How does a small protein hold a surface where greasy and charged groups sit side by side? The target, a DUF1579 family protein from Burkholderiales, offers Met66, Met116, Trp145 and Ile32 for packing, but Asp67, Asp92, Asp93, Lys94 and Glu114 lie among them. A binder must cover the first group without leaving the second poorly matched.

Target sequence: MMEANAAKFEKPGTEHRALDIFEGKWITHGTIHAVGGEKAAEMHAVDQYEWLPGGFFMVHHVDARMDGVPAQSIEVIGYDAGRGCYVTRSYDDKGSSAEFTARLEGDNWEIDGEPMRFRGAFKDNAATLSGTWEQLGDGGKWTPWIDIELRKVT

The binder is a 68-residue minibinder whose second and third helices face the target. Its starting sequence, the first parent, is: MSLEELMEEAEEEAKKSKNKTAIKQYRFLISFGGYYLESAKENDGEKSPLYKIFERSVKIVLRLLKKR

A model of the two together, with the target as the first chain:
């Protein structure tokens, strides 16, 4: 059996390097929406993004409190050239995992998934990321779920 | 119908469903429900806004699981 001698391996490209906008530590504030659209609760987090060695994957650590309840997870962001989008995989402290796709277009960061999606944008020279997690509601309409704002500290 | 009964029904429907989108929505929302229910337990129970958000979400996914 032939050993895995490298055919040419891909090097990180423009799409991988675009994830540099995330790298660092962010302090996050969020508002969880009530059914009627009012503020139901607050969430707070420290979000930290760091490169996995090699430059292909960004690792996102979440240390959050949702209305005071600890919530911790990791998310790995990679680029799928065949689909022309990012793919995220996350794992949380309740034993669940999820997979989403994402696009970074200009300053817009959009995450697509079947139970929820994110629509947001970088601003303030990439020092702020603001957006809304939405979930599918009655009639197939997207409704606000959690508003967040991340501010870069390093 | 109690939230417990709704969740039991949703689990039974998820086992039978061929709607992969609804199954993923159910699984994802159950994951987050733990955080919301913990908060509700420490506060106003069933009157908590987070309890109500989770209950509504379970009702929505139950409908989706029952679609063809």
């Amino acid at each position: 059996m032939m050993e895995a001698n490298a055919a040419k391996f891909e090097k990180p490209g423009t799409e991988h390097r675009a994830l540099d906008i995330f790298e660092g530590k962010w302090i996050t504030h969020g508002t969880i929406h009530a059914v009627g659209g009012e503020k139901a609760a607050e969430m707070h987090a420290v979000d930290q993004y760091e490169w996995l060695p090699g430059g292909f994957f960004m690792v996102h650590h979440v240390d959050a409190r949702m209305d005071g309840v600890p919530a911790q997870s990791i998310e790995v962001i990679g680029y799928d050239a065949g689909r022309g989008c990012y793919v995220t995989r996350s794992y949380d402290d309740k034993g669940s995992s999820a997979e989403f796709t994402a696009r970074l277009e200009g300053d817009n960061w959009e995450i697509d998934g079947e139970p929820m999606r994110f629509r947001g944008a970088f601003k303030d020279n990439a020092a702020t990321l603001s957006g809304t997690w939405e979930q599918l509601g009655d009639g197939g309409k997207w409704t606000p779920w959690i508003d967040i704002e991340l501010r870069k500290v390093t | 119908m109690s939230l417990e009964e709704l969740m039991e029904e949703a689990e039974e429907e998820a086992k039978k469903s061929k709607n992969k989108t609804a199954i993923k929505q159910y699984r994802f929302l159950i994951s987050f429900g733990g955080y919301y229910l913990e908060s509700a337990k420490e506060n106003d129970g069933e009157k908590s806004p987070l309890y109500k958000i989770f209950e509504r979400s379970v009702k929505i996914v139950l409908r989706l699981l029952k679609k063809r």

Structures and outcomes alike are computed: models of each complex are generated and their interfaces scored to predict binding, and nothing is measured. Each mutant is built on the current parent, the best design so far.

Q: On helix 2, Gln25 to Asp and Ser31 to Tyr are made together. Gln25 packs on the target's Pro115, and Ser31 hydrogen-bonds to its Asp92 and Ser96. What happens to predicted binding?

A: The mutant is expected to reduce affinity greatly, so the parent stays. The model finds no reliable placement for either new side chain. Tyrosine is much bulkier than serine and may not fit beside Asp92 and Ser96, though the pair leaves the blame unassigned.

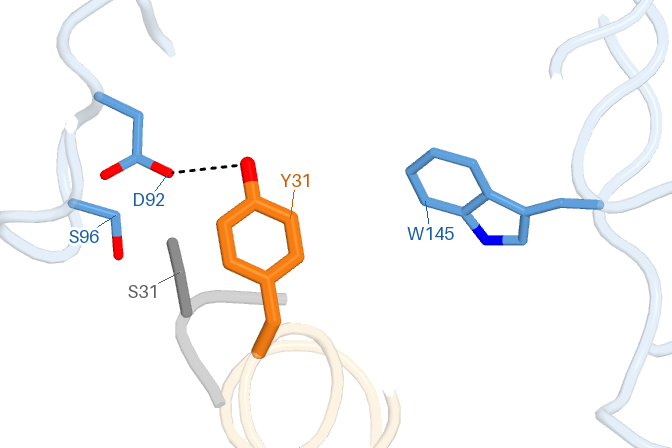
Close-up of Ser31 to Tyr, old side chain gray and new one orange, with the target's Asp92, Ser96 and Trp145 in blue. Here and below, any dashes link polar atoms that lie close in one sampled model; the description keeps to bonds found in a majority of the models.

Q: Two helix 2 phenylalanines gain a hydroxyl: Phe28 to Tyr and Phe32 to Tyr. Phe28 packs on the target's Ala98, Pro115, Met116 and Trp145; Phe32 packs on Met66 and Trp145. Does the added polarity help?

A: This mutant is expected to reduce affinity, and the parent is kept. Tyr28 loses Ala98. Tyr32 gains a hydrogen bond to Gln135 but gives up Met66, and a new salt bridge from the binder's Glu38 to Lys94 does not rescue the design. A polar hydroxyl is probably a poor exchange for greasy contact here.

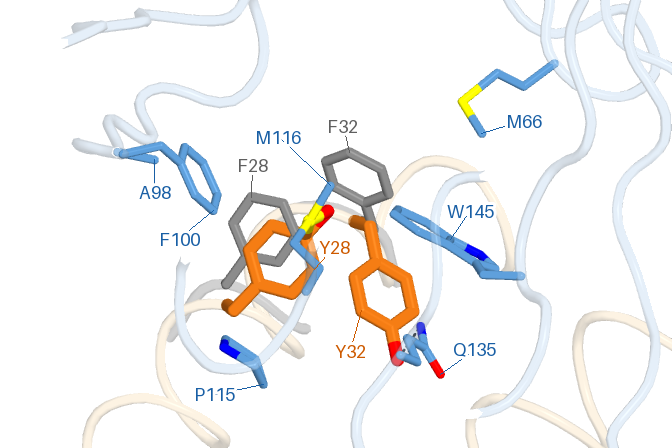
Close-up of Phe28 to Tyr and Phe32 to Tyr, with target residues including Met66, Ala98, Met116, Gln135 and Trp145.

Q: Now a hydroxyl is removed. Tyr36 to Phe is paired with Thr21 to Ile, both on helix 2. Tyr36 packs on the target's Ile32 and hydrogen-bonds to Trp145; Thr21 hydrogen-bonds to Glu114. Are two lost hydrogen bonds too many?

A: No: the mutant is expected to enhance affinity, and it becomes the new parent. Phe36 now packs on Ile32, Met66 and Trp145, while Ile21 has no steady contact with the target. Gln25 also gains a side-chain hydrogen bond to the backbone of Glu99. A less polar ring plausibly suits these greasy neighbors, although the two mutations are not separated.

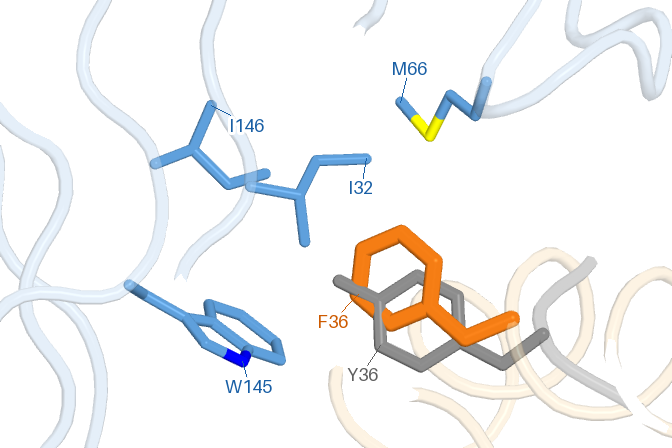
Close-up of Tyr36 to Phe, with the target's Ile32, Met66, Trp145 and Ile146.

Q: Consider Lys24 to Gln with Glu38 to Asp, again on helix 2. Lys24 is only loosely near the target's Ser97. Glu38 packs on Val69 and forms a salt bridge with Lys94. Is one acid as good as another at position 38?

A: The mutant is expected to reduce affinity by a large margin, and the parent remains. Asp38 keeps the salt bridge but loses Val69, perhaps because its side chain is shorter. Gln24 gains a hydrogen bond to the backbone of Glu99, which is evidently not enough to compensate.

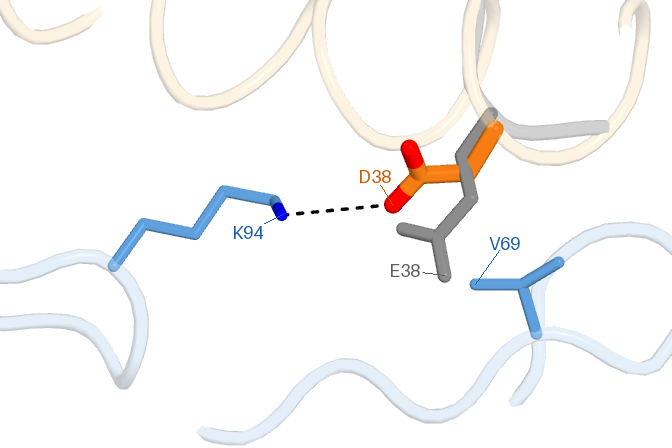
Close-up of Glu38 to Asp, with the target's Val69 and Lys94.

Q: Ala10 to Leu on helix 1 and Gly45 to Arg in a loop both lie away from the interface, with no steady target contact. Can such mutations matter?

A: They can: a large reduction in affinity is expected, and the parent is unchanged. Neither new residue touches the target steadily, yet the whole binder shifts in the model, and Phe28 loses Ala98 and Phe100. The contacts do not say why; an indirect effect through the binder's own shape is possible.

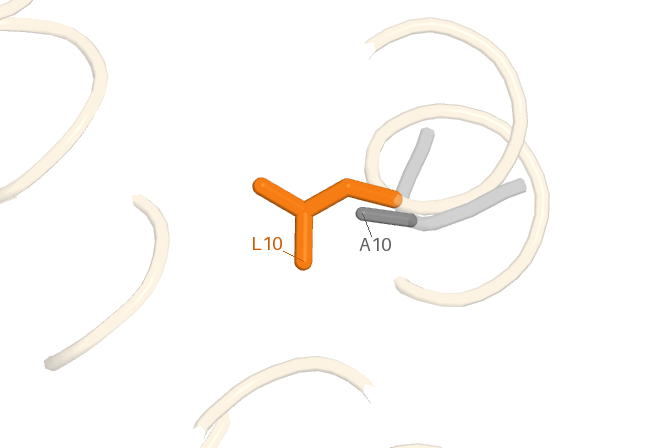
Close-up of Ala10 to Leu, the old binder laid onto the new pose, with no target residue close enough to be drawn.

Q: Ser39 to Val on helix 2 is combined with Arg56 to Ala on helix 3. Ser39 packs on and hydrogen-bonds to the target's Asp67; Arg56 packs on Val35 and hydrogen-bonds to Thr143. What follows when both become nonpolar?

A: Much weaker binding is predicted: the mutant is expected to reduce affinity strongly, and the parent stands. No trustworthy placement emerges for either residue. Valine cannot hydrogen-bond to Asp67 through its side chain, a likely cost, but the share due to Arg56 is unknown.

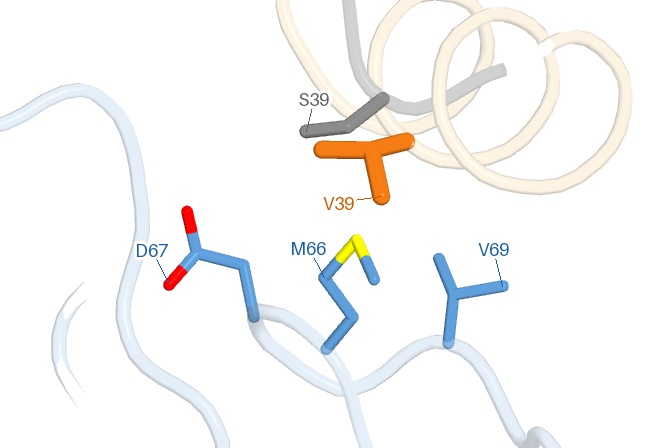
Close-up of Ser39 to Val, with the target's Met66, Asp67 and Val69.

Q: Gln25 to Arg on helix 2 comes with Leu50 to Met on helix 3. Gln25 packs on the target's Ala98 and hydrogen-bonds to the backbone of Glu99; Leu50 packs on Ala41 and Asp67. Does a positive charge at position 25 pay off?

A: Not in this pairing, which is expected to reduce affinity greatly; the parent is retained. The binder shifts, and Arg25 now packs on Pro115 and hydrogen-bonds to the backbone of Leu136. Met50 keeps its predecessor's contacts, but Leu29 loses Met116 and Trp145. The shift may cost more than the new arginine contacts return.

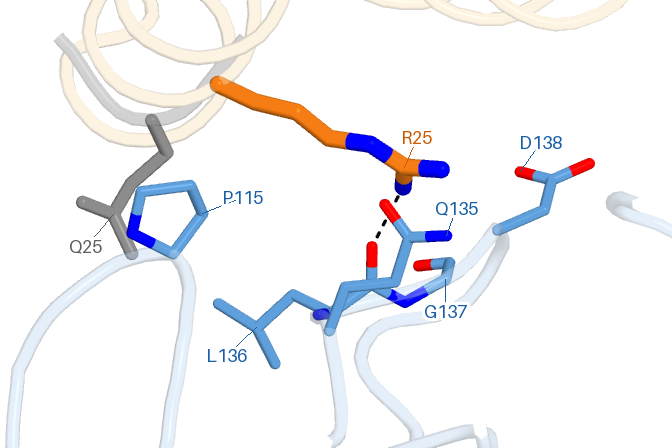
Close-up of Gln25 to Arg, the old binder laid onto the new pose, with target residues including Pro115, Gln135, Leu136 and Asp138.

Q: Leu29 to Ile on helix 2 keeps a greasy side chain but changes its shape, while Arg63 to Gln on helix 3 removes a charge. Leu29 packs on the target's Pro115, Met116 and Trp145; Arg63 forms a salt bridge with Asp138. How does the mutant compare?

A: It is expected to reduce affinity by a wide margin, leaving the parent in place. Ile29 retains only Pro115, and Gln63 has no steady target contact. Neutral glutamine cannot replace arginine's salt bridge, which probably contributes to the loss.

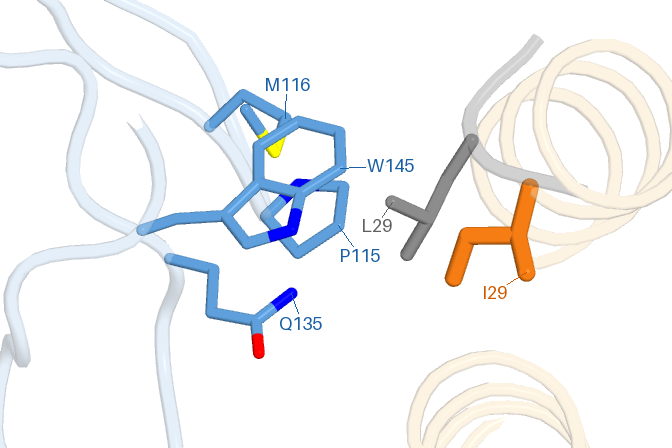
Close-up of Leu29 to Ile, with the target's Pro115, Met116, Gln135 and Trp145.

Q: Tyr35 to His on helix 2 meets Ser57 to Gln on helix 3. Tyr35 packs on the target's Met66, Val69, Ala71 and Lys94 and hydrogen-bonds to Asp93. Ser57 makes only faint contact with Gln135 and Trp145. Can histidine stand in for tyrosine?

A: The mutant is expected to reduce affinity greatly, and the parent holds. Yet His35 reproduces every one of those contacts, and Gln57 packs on Trp145. Phe28 loses Phe100 and Phe32 loses Met116, but these contacts alone do not explain so large a drop.

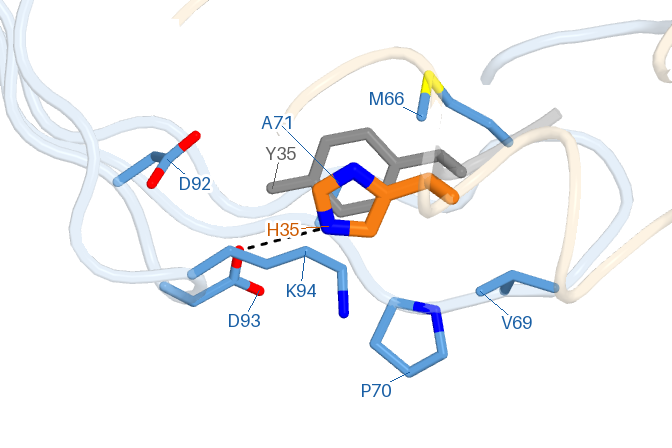
Close-up of Tyr35 to His, with target residues including Met66, Val69, Asp93 and Lys94.

Q: Position 35 changes again, Tyr35 to Gln, together with Ile53 to Lys on helix 3. Tyr35 has the contacts just described; Ile53 packs on the target's Ala34 and Trp145. Will two polar replacements serve?

A: A large reduction in affinity is expected, so the parent stays. Neither new side chain is placed with confidence. Glutamine has no aromatic ring, and lysine brings a charge to a greasy contact; either could hurt, and the pair does not tell them apart.

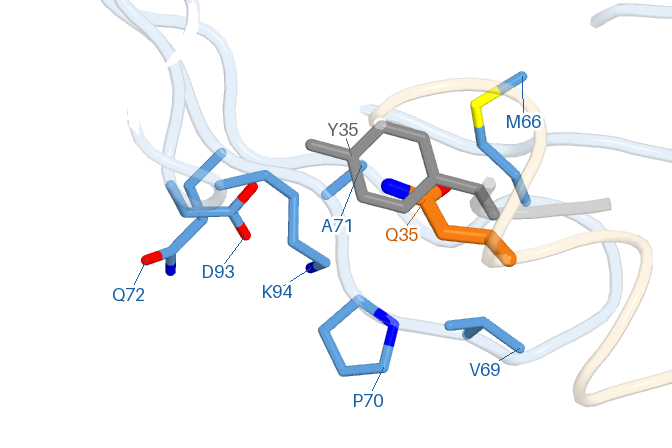
Close-up of Tyr35 to Gln, with target residues including Met66, Val69, Asp93 and Lys94.

Q: On helix 2, Phe32 to Leu is joined by Phe36 to Tyr, which restores the original residue at 36. Phe32 packs on the target's Met66, Met116, Trp145 and Ile146; Phe36 packs on Ile32, Met66 and Trp145. What is the net effect?

A: The mutant is expected to reduce affinity, and the parent survives. Tyr36 keeps its packing and regains a hydrogen bond to Trp145, but Leu32 loses Met66 and Ile146. Leucine's lack of an aromatic ring may explain part of this.

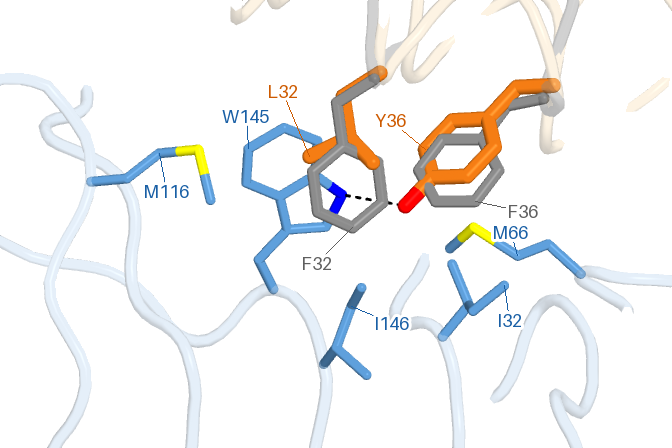
Close-up of Phe36 to Tyr and Phe32 to Leu, with the target's Ile32, Met66, Met116, Trp145 and Ile146.

Q: Two charged residues become tyrosine: Glu38 on helix 2 and Arg63 on helix 3. Glu38 packs on the target's Val69 and pairs with Lys94; Arg63 pairs with Asp138. Can aromatic rings replace two salt bridges?

A: Apparently not: this mutant is expected to reduce affinity severely, and the parent is kept. The model offers no dependable position for either tyrosine. Losing both charges opposite Lys94 and Asp138 is a likely cause.

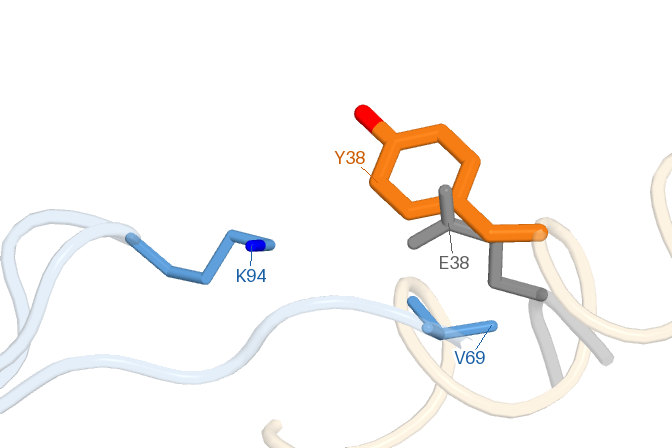
Close-up of Glu38 to Tyr, with the target's Val69 and Lys94.

Q: Gln25 to Arg returns, this time with Leu29 to Gln beside it on helix 2. Gln25 packs on the target's Ala98 and hydrogen-bonds to the backbone of Glu99; Leu29 packs on Pro115, Met116 and Trp145. Does the new partner change the verdict?

A: It does. The mutant is expected to enhance affinity and becomes the new parent. Arg25 keeps the hydrogen bond to the backbone of Glu99 and packs on Phe100 and Gly113, while Gln29 retains only Trp145. Arginine's positive charge may suit a neighborhood containing Glu99 and Glu114, but the benefit belongs to the pair.

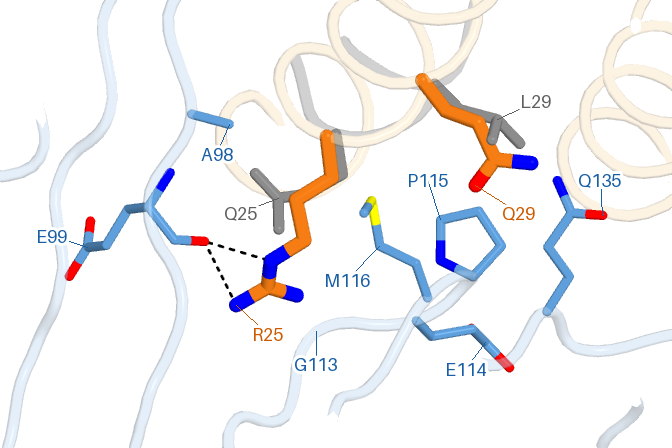
Close-up of Gln25 to Arg and Leu29 to Gln, with target residues including Ala98, Glu99, Gly113, Glu114 and Met116.

Q: Phe28 to Trp on helix 2 and Ile60 to Tyr on helix 3 both enlarge the side chain. Phe28 packs on the target's Ser90, Asp92, Ser96, Ser97, Ala98 and Phe100; Ile60 packs on Gln135 and Leu136. Is bigger better?

A: The mutant is expected to reduce affinity greatly, and the parent stays. The binder shifts: Trp28 keeps Phe100 but moves to Pro115, Met116 and Trp145, and Tyr60 packs on Val35 and hydrogen-bonds to the backbone of Asp138. Arg25 loses its listed contacts. Tryptophan may simply be too large for phenylalanine's place.

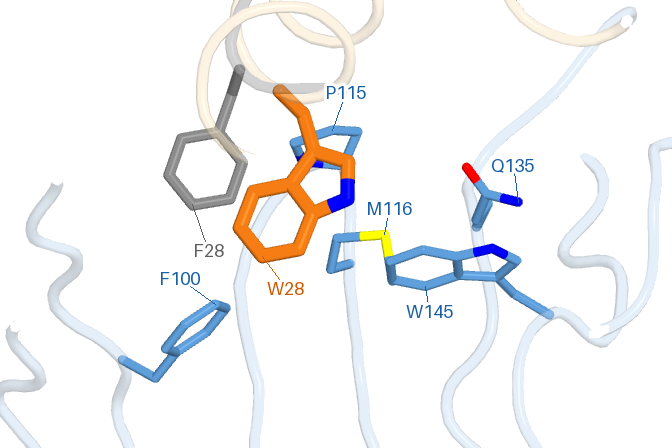
Close-up of Phe28 to Trp, the old binder laid onto the new pose, with the target's Phe100, Pro115, Met116, Gln135 and Trp145.

Q: Tyr35 to His is tried once more, now with Arg56 to Ala on helix 3. Tyr35 packs on the target's Met66, Val69, Pro70, Ala71, Asp93 and Lys94 and hydrogen-bonds to Asp93. Arg56 packs on Val35. What does this combination do?

A: It is expected to enhance affinity, giving a new parent. His35 gives up Pro70 but keeps the hydrogen bond to Asp93 and packing on Met66, Val69, Ala71 and Lys94; Ala56 scarcely meets Val35. Gln29 gains a hydrogen bond to Gln135. Histidine is a smaller aromatic that can still hydrogen-bond, so it plausibly fits, but the contacts do not show why this pairing succeeds.

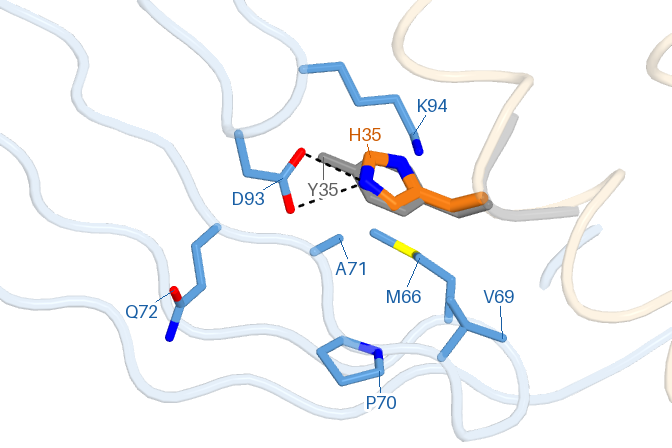
Close-up of Tyr35 to His, with target residues including Met66, Val69, Pro70, Asp93 and Lys94.

Q: Phe28 to Gln and Glu38 to Gly strip back two helix 2 side chains. Phe28 packs on the target's Ser90, Asp92, Ser96, Ser97, Ala98 and Phe100; Glu38 packs on Val69 and pairs with Lys94. Can the design spare them?

A: The mutant is expected to reduce affinity by a large amount, and the parent remains. The model settles on no clear position for either residue. Glutamine lacks phenylalanine's ring and glycine lacks glutamate's charge, so both losses may matter.

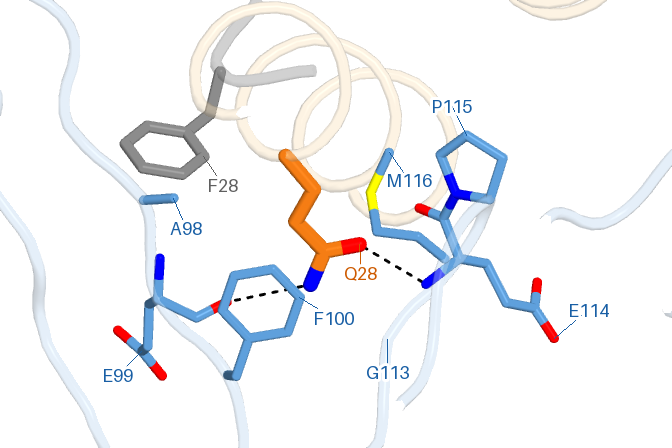
Close-up of Phe28 to Gln, with target residues including Ala98, Phe100, Glu114, Pro115 and Met116.

Q: Arg27 to Ser and Phe32 to Met are both on helix 2. Arg27 lies at the edge of contact with the target's Ser96; Phe32 packs on Met66, Trp145 and Ile146. Is a flexible greasy chain enough at position 32?

A: A large reduction in affinity is expected, and the parent is unchanged. Ser27 remains just as marginal, while Met32 keeps Met66 and Trp145 but loses Ile146. The missing aromatic ring is a reasonable suspect, though the listed change is small for such a drop.

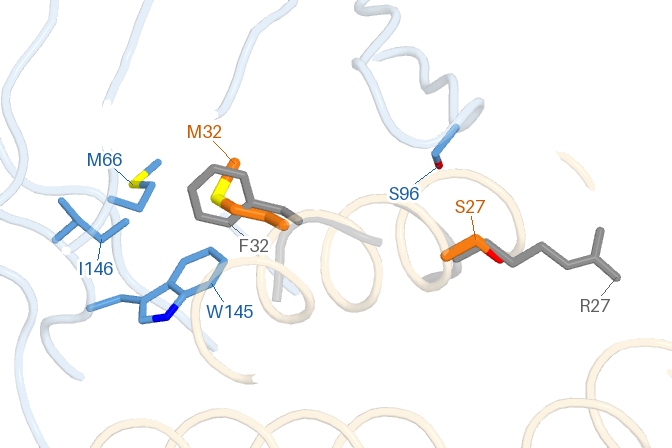
Close-up of Phe32 to Met and Arg27 to Ser, with the target's Met66, Ser96, Trp145 and Ile146.

The best design is therefore the parent created by Tyr35 to His with Arg56 to Ala. It also carries Thr21 to Ile, Tyr36 to Phe, Gln25 to Arg and Leu29 to Gln. It is expected to bind far more strongly than the starting design, through a confidently modelled interface. Its sequence is: MSLEELMEEAEEEAKKSKNKIAIKRYRFQISFGGHFLESAKENDGEKSPLYKIFEASVKIVLRLLKKR

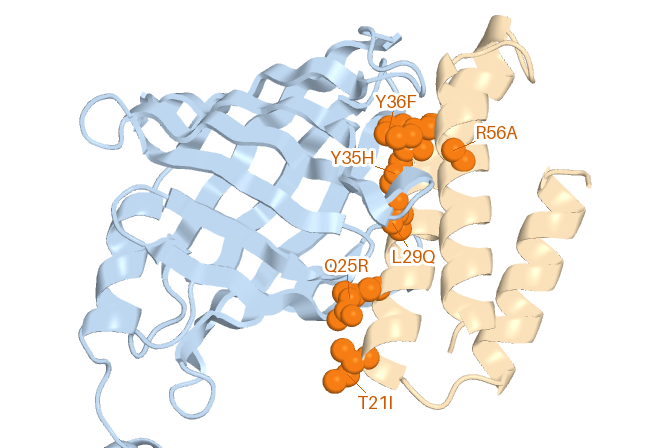
The whole final complex, target pale blue and binder pale orange, with side chains that differ from the start as orange spheres.

Q: What does this target want from a binder?

A: The predictions favor helix 2 as the main contact surface, with phenylalanine at 28, 32 and 36. Position 28 faces Ala98 and Phe100, while 32 and 36 cover Met66 and Trp145. Tyrosine, tryptophan and glutamine at 28, and tyrosine, leucine and methionine at 32, all appear in weaker predicted mutants, though always beside another mutation.

Around that greasy core, the predictions favor matched polar groups. Glutamate at 38 meets both Lys94 and Val69; aspartate, tyrosine and glycine there all accompany large predicted losses. Serine at 39 suits Asp67, and a compact serine at 31 suits Asp92. At 35, an aromatic that can hydrogen-bond to Asp93 seems best, but histidine's success depends on its context. So does arginine's at 25, near Glu99 and Glu114, where it gains with glutamine at 29 but not with methionine at 50.

Helix 3 adds support, with Leu50 on Ala41 and Asp67, Ile53 on Ala34, and Ile60 and Leu64 on Leu136. The predictions advise against oversized residues in snug places, charge on greasy contacts and the loss of salt-bridge partners. They also caution against assuming that mutations far from the interface are harmless.